# Substitutions in a minibinder against a DUF721 domain-containing protein

The target was a DUF721 domain-containing protein from Planctomycetaceae.

Target sequence: MDDLSAGRPLRVSSVMRQLVRTRGIAEESAQAHLDQMWKKTAGERVAKVSWVRKLREGVLEIAVRNGGILEELTCYLKHDLLTELQQNYPDQKISSLKFVRVNQG

Starting binder sequence: SSEMDEVIKAISKLIGGKASDELIREFIELLLDEYLYFKEKFGSHYAEEIIKFRGRNLVKAFLKEIGVKDVTDELVNEIVELIVELFKKLNQ

Co-folded model of the target and the binder:
């Protein structure tokens, strides 16, 4: 156990406790914001079968559980959706889209 | 890094020397780990917003733990801003 005594290594224990306690809520909030961005951009039809997996180094990765929608996204919609994301959400610094097929369920 | 050292010194001055530079560094590094965790999954925008939002309570907890008596919103906000700006510079 760390304390604030001089000469001892410090672990800021109350800070660590707060980080652990609140991390899950923060993760849920971040996930919801990215999914709402995706839904507003791609529309309800696409959003029903897809969600944001992550945004890493500018790559927005979207999980898709429908083969027809995946083909449509990959072959026809990708460029326009990326352009719209970049225009409407420039602070997100999205540079590319990646679509990943997942199981139906 | 020299950016980290500058922020440590600025925070030390703001808190009247109530914590050693080593302790202040440990606090900042905990927040940096959290920032990088969120950046890896949710991008830099939400990582910054999460530190801004959660960082106020984390700074309050830190200041109380080291014995600062007069924890004002102005002090907390100033420390949070220093830390957020540091993280933006380190991750460019």
């Amino acid at each position: 156990m760390d304390d604030l005594s001089a000469g001892r290594p410090l672990r800021v224990s109350s800070v660590m406790r707060q980080l652990v306690r609140t991390r899950g809520i923060a993760e849920e909030s971040a996930q919801a914001h990215l999914d709402q961005m995706w839904k507003k951009t791609a529309g309800e039809r696409v959003a029903k079968v897809s969600w944001v997996r992550k945004l890493r180094e500018g790559v927005l990765e979207i999980a898709v559980r429908n083969g027809g929608i995946l083909e449509e996204l990959t072959c026809y919609l990708k460029h326009d959706l990326l352009t719209e994301l970049q225009q409407n959400y420039p602070d997100q610094k999205i540079s590319s889209l990646k679509f990943v097929r997942v199981n139906q369920g | 890094s020299s950016e980290m050292d500058e922020v440590i010194k600025a925070i030390s001055k703001l808190i009247g020397g109530k914590a050693s530079d080593e302790l202040i560094r440990e606090f900042i590094e905990l927040l940096l780990d959290e920032y990088l965790y969120f950046k890896e999954k949710f991008g830099s925008h939400y990582a910054e917003e999460i530190i801004k939002f959660r960082g106020r309570n984390l700074v309050k907890a830190f200041l109380k733990e080291i014995g600062v008596k007069d924890v004002t919103d102005e002090l907390v906000n100033e420390i949070v801003e220093l830390i957020v700006e540091l993280f933006k510079k380190l991750n460019q």

All structures and binding effects described here were computed, not measured.

## Arg54Met

Arg54, in binder helix 3, hydrogen-bonded to the target's Thr22 and Leu19 backbone and lay against Thr22 and Ala26. Introduced into the binder, Arg54Met improved the predicted affinity, and this variant became the parent. Methionine gave up the hydrogen bonds and rested on target Thr22 and Arg23, while binder Ile50 and Phe53 gained contact with the same helix. An uncharged chain probably suited this partly nonpolar surface, and it removed a positive charge near Arg23.

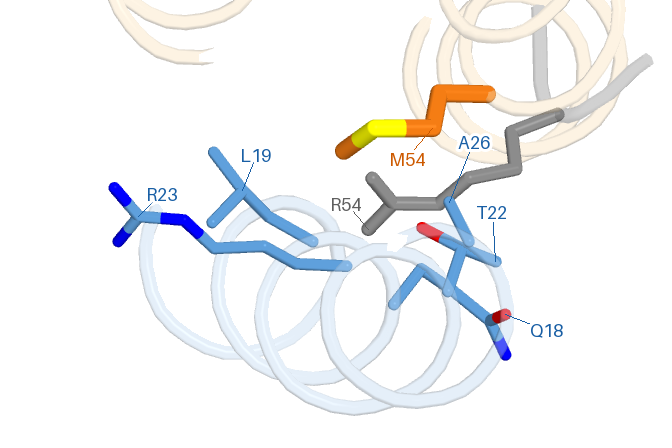
Arg54Met beside target Gln18, Leu19, Thr22, Arg23 and Ala26, with the old side chain in gray, the new one in orange and target residues in blue. The close-ups each come from a single predicted structure, whose polar contacts are dashed; the text goes by what most predictions agree on, which may be fewer bonds.

## Ala61Val

Binder Ala61, further along helix 3, touched target Val15. Compared with the parent, Ala61Val produced equivalent predicted binding and was not kept. Valine also reached target Ser14 and Gln18, and nearby binder residues picked up target Leu4. There seemed to be room for a small branched side chain, but the extra contacts brought no evident benefit.

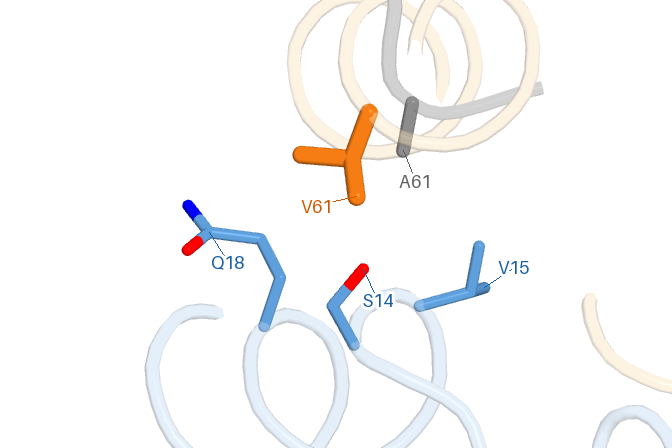
Ala61Val with target Ser14, Val15 and Gln18.

## Phe53Met

The ring of Phe53, in binder helix 3, lay on target Thr22 and Ile25. For Phe53Met, the predicted outcome was a loss of affinity, and the parent was retained. Methionine made no lasting contact with the target. A broad, rigid ring probably spanned these residues more readily than a thin, flexible chain.

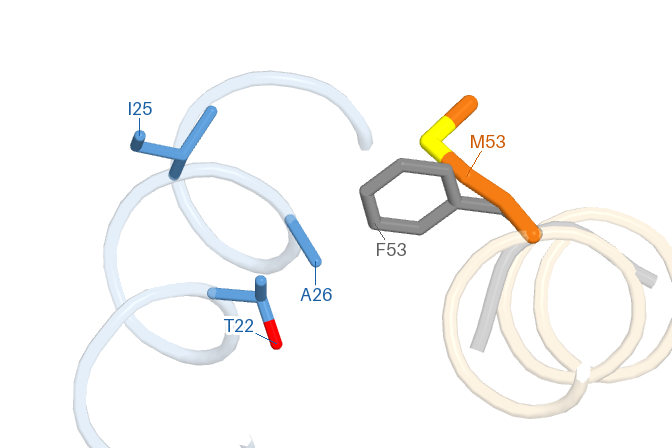
Phe53Met with target Thr22, Ile25 and Ala26.

## Ser44Glu and Ile50Val

In binder helix 3, Ser44 had no consistent target contact and Ile50 sat against target Ala26. Once Ser44Glu and Ile50Val were made, the modelled interaction was strengthened, and both were carried forward. Valine kept the Ala26 contact with less bulk, while glutamate only grazed target Lys93. Charge attraction or a more comfortable fit might have helped, but the contacts changed too little to explain the gain or assign it to either substitution.

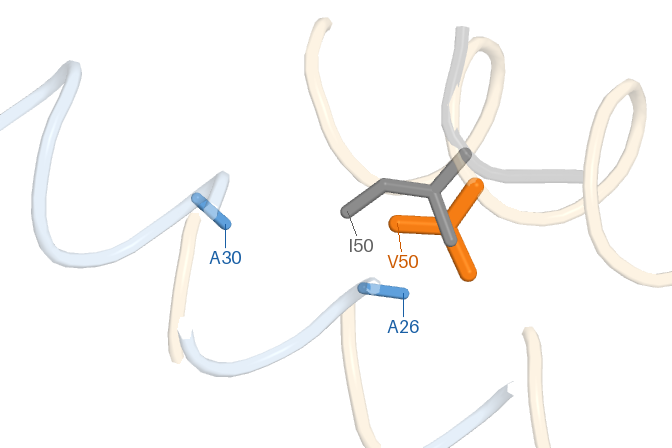
Ile50Val with target Ala26 and Ala30.

## Phe53Leu and Ile66Met

Binder Phe53 covered target Thr22 and Ile25, whereas Ile66, late in helix 3, made no regular target contact. Introduced together, Phe53Leu and Ile66Met compromised the predicted affinity and were discarded. Neither new side chain engaged the target, and binder Asn57 lost Thr22. Leucine's lack of contact echoed that of methionine at 53, consistent with a preference for the ring, although Ile66Met may have contributed.

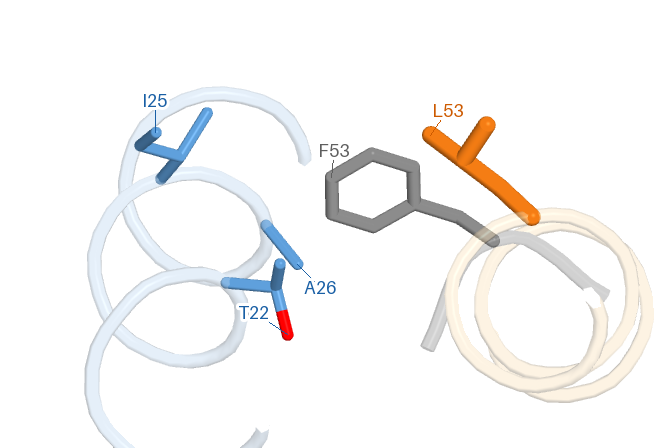
Phe53Leu with target Thr22, Ile25 and Ala26.

## Glu40Asp and Ile66Val

Glu40, in binder helix 2, formed a salt bridge with target Arg56 but also lay near the like-charged target Glu57. Binder Ile66 was not an interface contact. Relative to the parent, Glu40Asp with Ile66Val gave equivalent predicted binding, so the parent stood. The shorter aspartate kept the salt bridge without approaching Glu57, and valine stayed clear of the target. Any relief of repulsion was apparently small or offset.

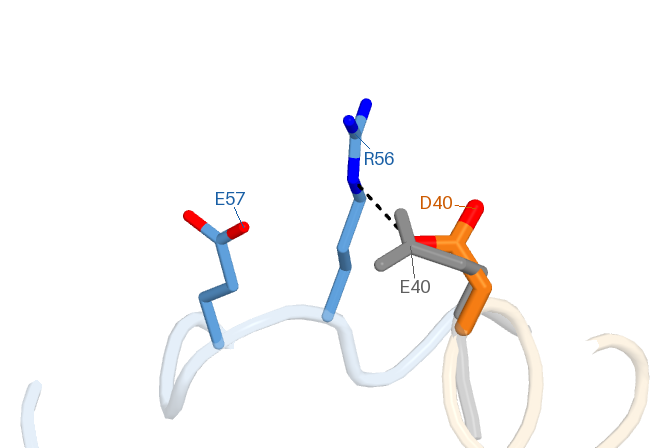
Glu40Asp with target Arg56 and Glu57.

## Leu30Ile and Glu40Asp

In binder helix 2, Leu30 rested on target Leu19 and Glu40 paired with target Arg56. For Leu30Ile with Glu40Asp, the prediction was essentially no change in affinity, and neither was adopted. Isoleucine touched target Leu10 instead of Leu19, and aspartate again held Arg56 while avoiding Glu57. Trading one nonpolar contact for another may have left the balance even.

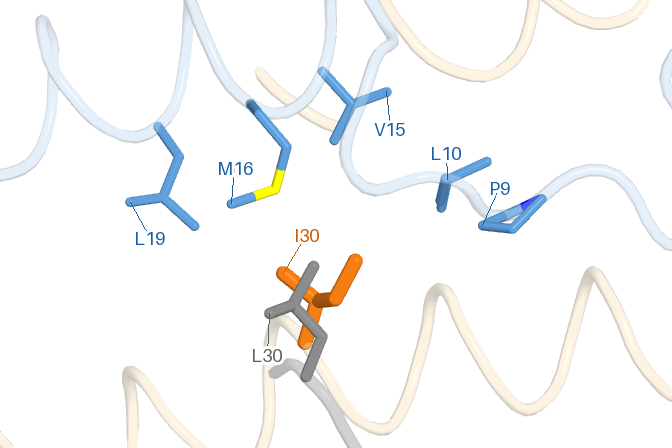
Leu30Ile with target Pro9, Leu10, Val15, Met16 and Leu19.

## Glu26Thr and Ala61Leu

Glu26, in binder helix 2, brushed target Arg8 and Pro9, and binder Ala61 met target Val15. With Glu26Thr and Ala61Leu in place, the computed interaction was undermined, and the pair was dropped. Threonine lost touch with the target, while leucine contacted Val15 and Gln18. Binder Glu65 gained target Arg11, but binder Leu30 lost Leu19. Leucine may have exceeded the room that accommodated valine, or removing an acid near Arg8 may have mattered.

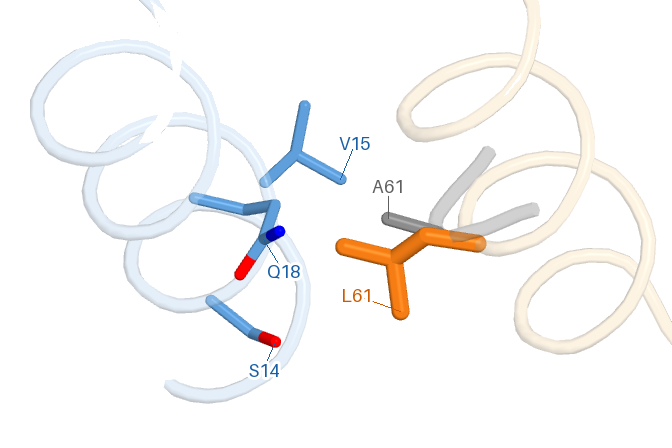
Ala61Leu with target Ser14, Val15 and Gln18.

## Phe38Met and Ile66Ala

Phe38, in binder helix 2, lay across target Arg23, Ala26 and Glu27, while binder Ile66 had no stable target partner. Introduced into the binder, Phe38Met and Ile66Ala severely compromised the predicted affinity and were not kept. Methionine retained Ala26 and Glu27 but lost Arg23, and the salt bridge from binder Lys41 to Glu27 disappeared. The ring may have filled the space over the small Ala26 better. Alanine at 66 made no target contact, but could have loosened the binder's own core.

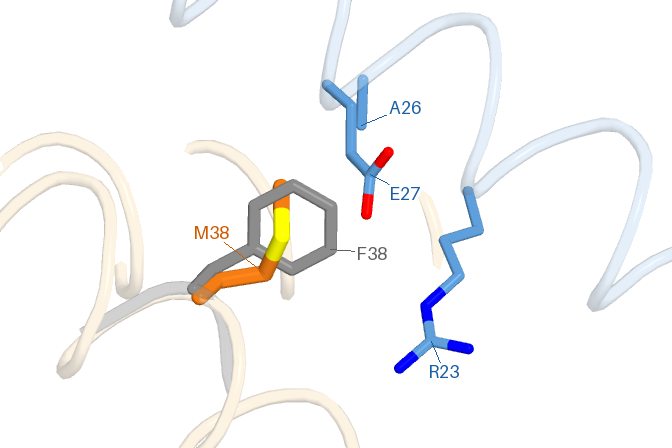
Phe38Met with target Arg23, Ala26 and Glu27.

## Phe42Tyr and Ala61Gly

Phe42, at the end of binder helix 2, nestled among target Glu27, Ala30, Gln31 and Leu34, and binder Ala61 touched target Val15. Compared with the parent, Phe42Tyr with Ala61Gly produced looser predicted binding, and the parent remained. Tyrosine kept the ring's contacts and added a hydrogen bond to Glu27. Glycine only skimmed Val15 and Gln18, and binder Phe53 lost target Ile25. Burying a hydroxyl or placing glycine in a helix could each have outweighed the new bond.

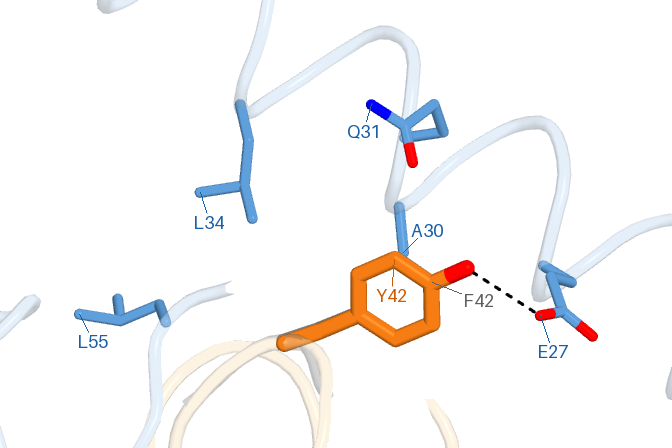
Phe42Tyr with target Glu27, Ala30, Gln31, Leu34 and Leu55.

## Phe38Leu

This variant changed only binder Phe38, the ring over target Arg23, Ala26 and Glu27. For Phe38Leu, the predicted outcome was a large loss of affinity, and it was set aside. The complex could not be modelled reliably, so leucine's contacts were unknown. Together with the methionine variant, this suggested that the site needed the size and flat face of phenylalanine as well as its hydrophobicity.

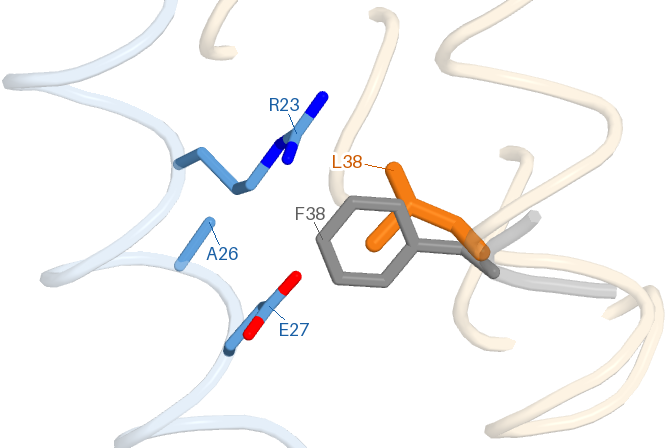
Phe38Leu with target Arg23, Ala26 and Glu27.

## Glu40Trp and Leu58Phe

Binder Glu40 formed its salt bridge with target Arg56, and Leu58, in helix 3, fitted against target Val15, Gln18 and Leu19. Once Glu40Trp and Leu58Phe were made, the predicted interaction was weakened, and neither was retained. Tryptophan lay on target Lys54 and Arg56 with no salt bridge, and phenylalanine lost Val15. Binder Leu30 and Phe53 also left target Leu19 and Thr22, respectively. Either the missing charge pair or extra bulk shifting the helices could have been responsible.

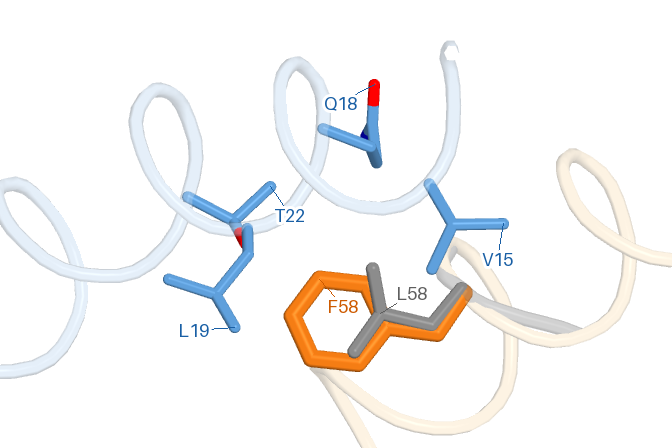
Leu58Phe with target Val15, Gln18, Leu19 and Thr22.

## Glu40Asp and Tyr46Leu

Binder Glu40 sat by target Arg56 and Glu57, while Tyr46, early in helix 3, contacted target Ala30, His33, Leu34 and Gln92. Introduced together, Glu40Asp and Tyr46Leu improved the predicted affinity, giving a new parent. Leucine kept Ala30, His33 and Leu34 but released Gln92, and binder Met54 gained target Ala26. Aspartate now only brushed target Lys54, Leu55 and Arg56, without the salt bridge. The smaller side chains may have let the helices settle closer, though neither substitution was tried alone.

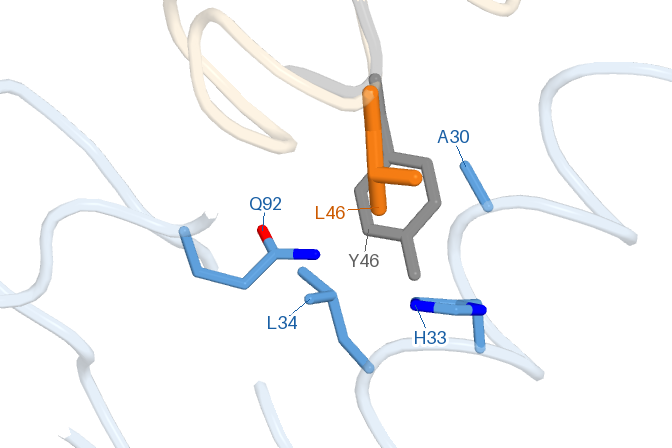
Tyr46Leu with target Ala30, His33, Leu34 and Gln92.

## Met54Ser and Leu58Ser

Binder Met54 covered target Thr22, Arg23 and Ala26, and binder Leu58 covered Val15, Gln18 and Leu19. Against the parent, Met54Ser with Leu58Ser gave looser predicted binding and was not carried forward. Both serines made only glancing contact, and binder Phe27, Leu30 and Phe53 each lost a target partner. A new salt bridge from binder Glu44 to target Lys93 did not compensate. Short polar side chains probably left this stretch of the target helix poorly covered.

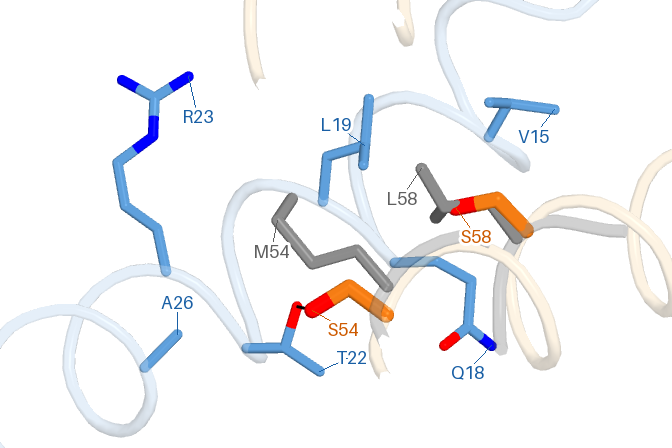
Met54Ser and Leu58Ser with target Val15, Gln18, Leu19, Thr22, Arg23 and Ala26.

## Gly43Ala and Leu46Phe

Gly43, in the loop between binder helices 2 and 3, made a backbone hydrogen bond with Leu55 on a target strand. Binder Leu46 lay on target Ala30, His33 and Leu34. For Gly43Ala with Leu46Phe, a large loss of affinity was predicted, and the parent was kept. Alanine touched Leu55 but lost the hydrogen bond. Phenylalanine kept leucine's partners, while binder His45 shifted from target Asp91 to Gln92. The turn may have needed glycine's backbone freedom, although the ring at 46 could have shared in the loss.

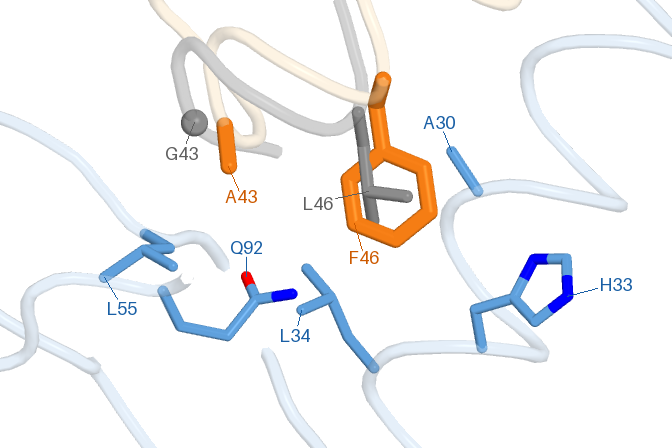
Gly43Ala and Leu46Phe with target Ala30, His33, Leu34, Leu55 and Gln92.

## Leu58Lys and Phe62Met

In binder helix 3, Leu58 contacted target Val15, Gln18 and Leu19, and Phe62 rested on target Leu10. Once Leu58Lys and Phe62Met were made, the modelled interaction was greatly undermined, and both were dropped. Lysine kept only Leu19 and methionine scarcely reached Leu10. Binder Phe27, Glu34 and Phe53 also lost contacts, though Glu44 paired with target Lys93. A charge on a nonpolar patch and the loss of a ring were both plausible causes.

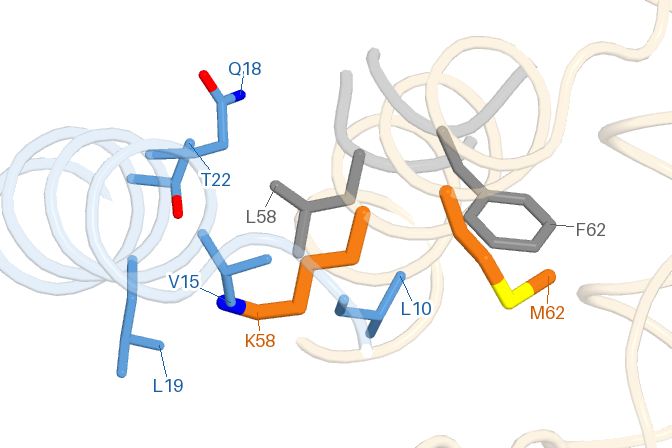
Leu58Lys and Phe62Met with target Leu10, Val15, Gln18, Leu19 and Thr22.

## Phe42Leu

Binder Phe42 filled the space among target Glu27, Ala30, Gln31 and Leu34. Introduced alone, Phe42Leu sharply reduced the predicted affinity and was not adopted. Leucine reached only Ala30 and Leu34, while binder Phe38 lost Ala26 and Leu46 lost Ala30. New helix 3 contacts with target Leu4 did not make up for this. The ring appeared to both fill its own site and keep its neighbours seated.

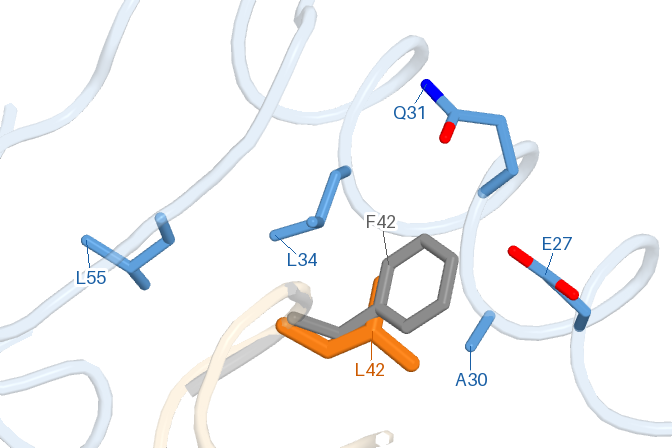
Phe42Leu with target Glu27, Ala30, Gln31, Leu34 and Leu55.

## The final design

The best design carried Glu40Asp, Ser44Glu, Tyr46Leu, Ile50Val and Arg54Met. Its predicted binding was far better than that of the starting binder, and its interface was modelled with confidence.

Final binder sequence: SSEMDEVIKAISKLIGGKASDELIREFIELLLDEYLYFKDKFGEHLAEEVIKFMGRNLVKAFLKEIGVKDVTDELVNEIVELIVELFKKLNQ

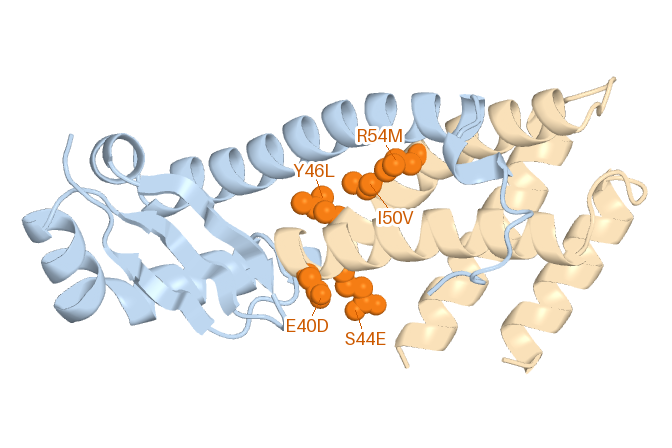
The whole final complex, with the target in pale blue, the binder in pale orange and side chains that differ from the start as orange spheres.

## What the target wants from a binder

The predictions favored largely nonpolar cover from binder helices 2 and 3 along the target's helical surface from Val15 to Leu34. Single substitutions gave the clearest evidence: phenylalanine was preferred at binder 38 over target Arg23, Ala26 and Glu27, at 42 among Glu27, Ala30, Gln31 and Leu34, and at 53 on Thr22 and Ile25. Methionine was preferred to arginine at 54.

Paired substitutions pointed less firmly to leucine at binder 46 and 58, valine at 50, phenylalanine at 62 and glycine at 43. Position 61 accepted alanine or valine. Around this core, the final model had binder Glu34 paired with target Arg23, binder Tyr37 and Lys41 engaging Glu27, and backbone hydrogen bonds from Lys41 and Gly43 to target Leu55. It did not need a salt bridge at binder 40.

The predictions argued most strongly against replacing the rings at 38 and 42 with aliphatic side chains. They also disfavored methionine or leucine at 53, and variants that gave position 43 a side chain or made position 58 polar, charged or bulkier. Added contacts or hydrogen bonds did not by themselves signal tighter predicted binding.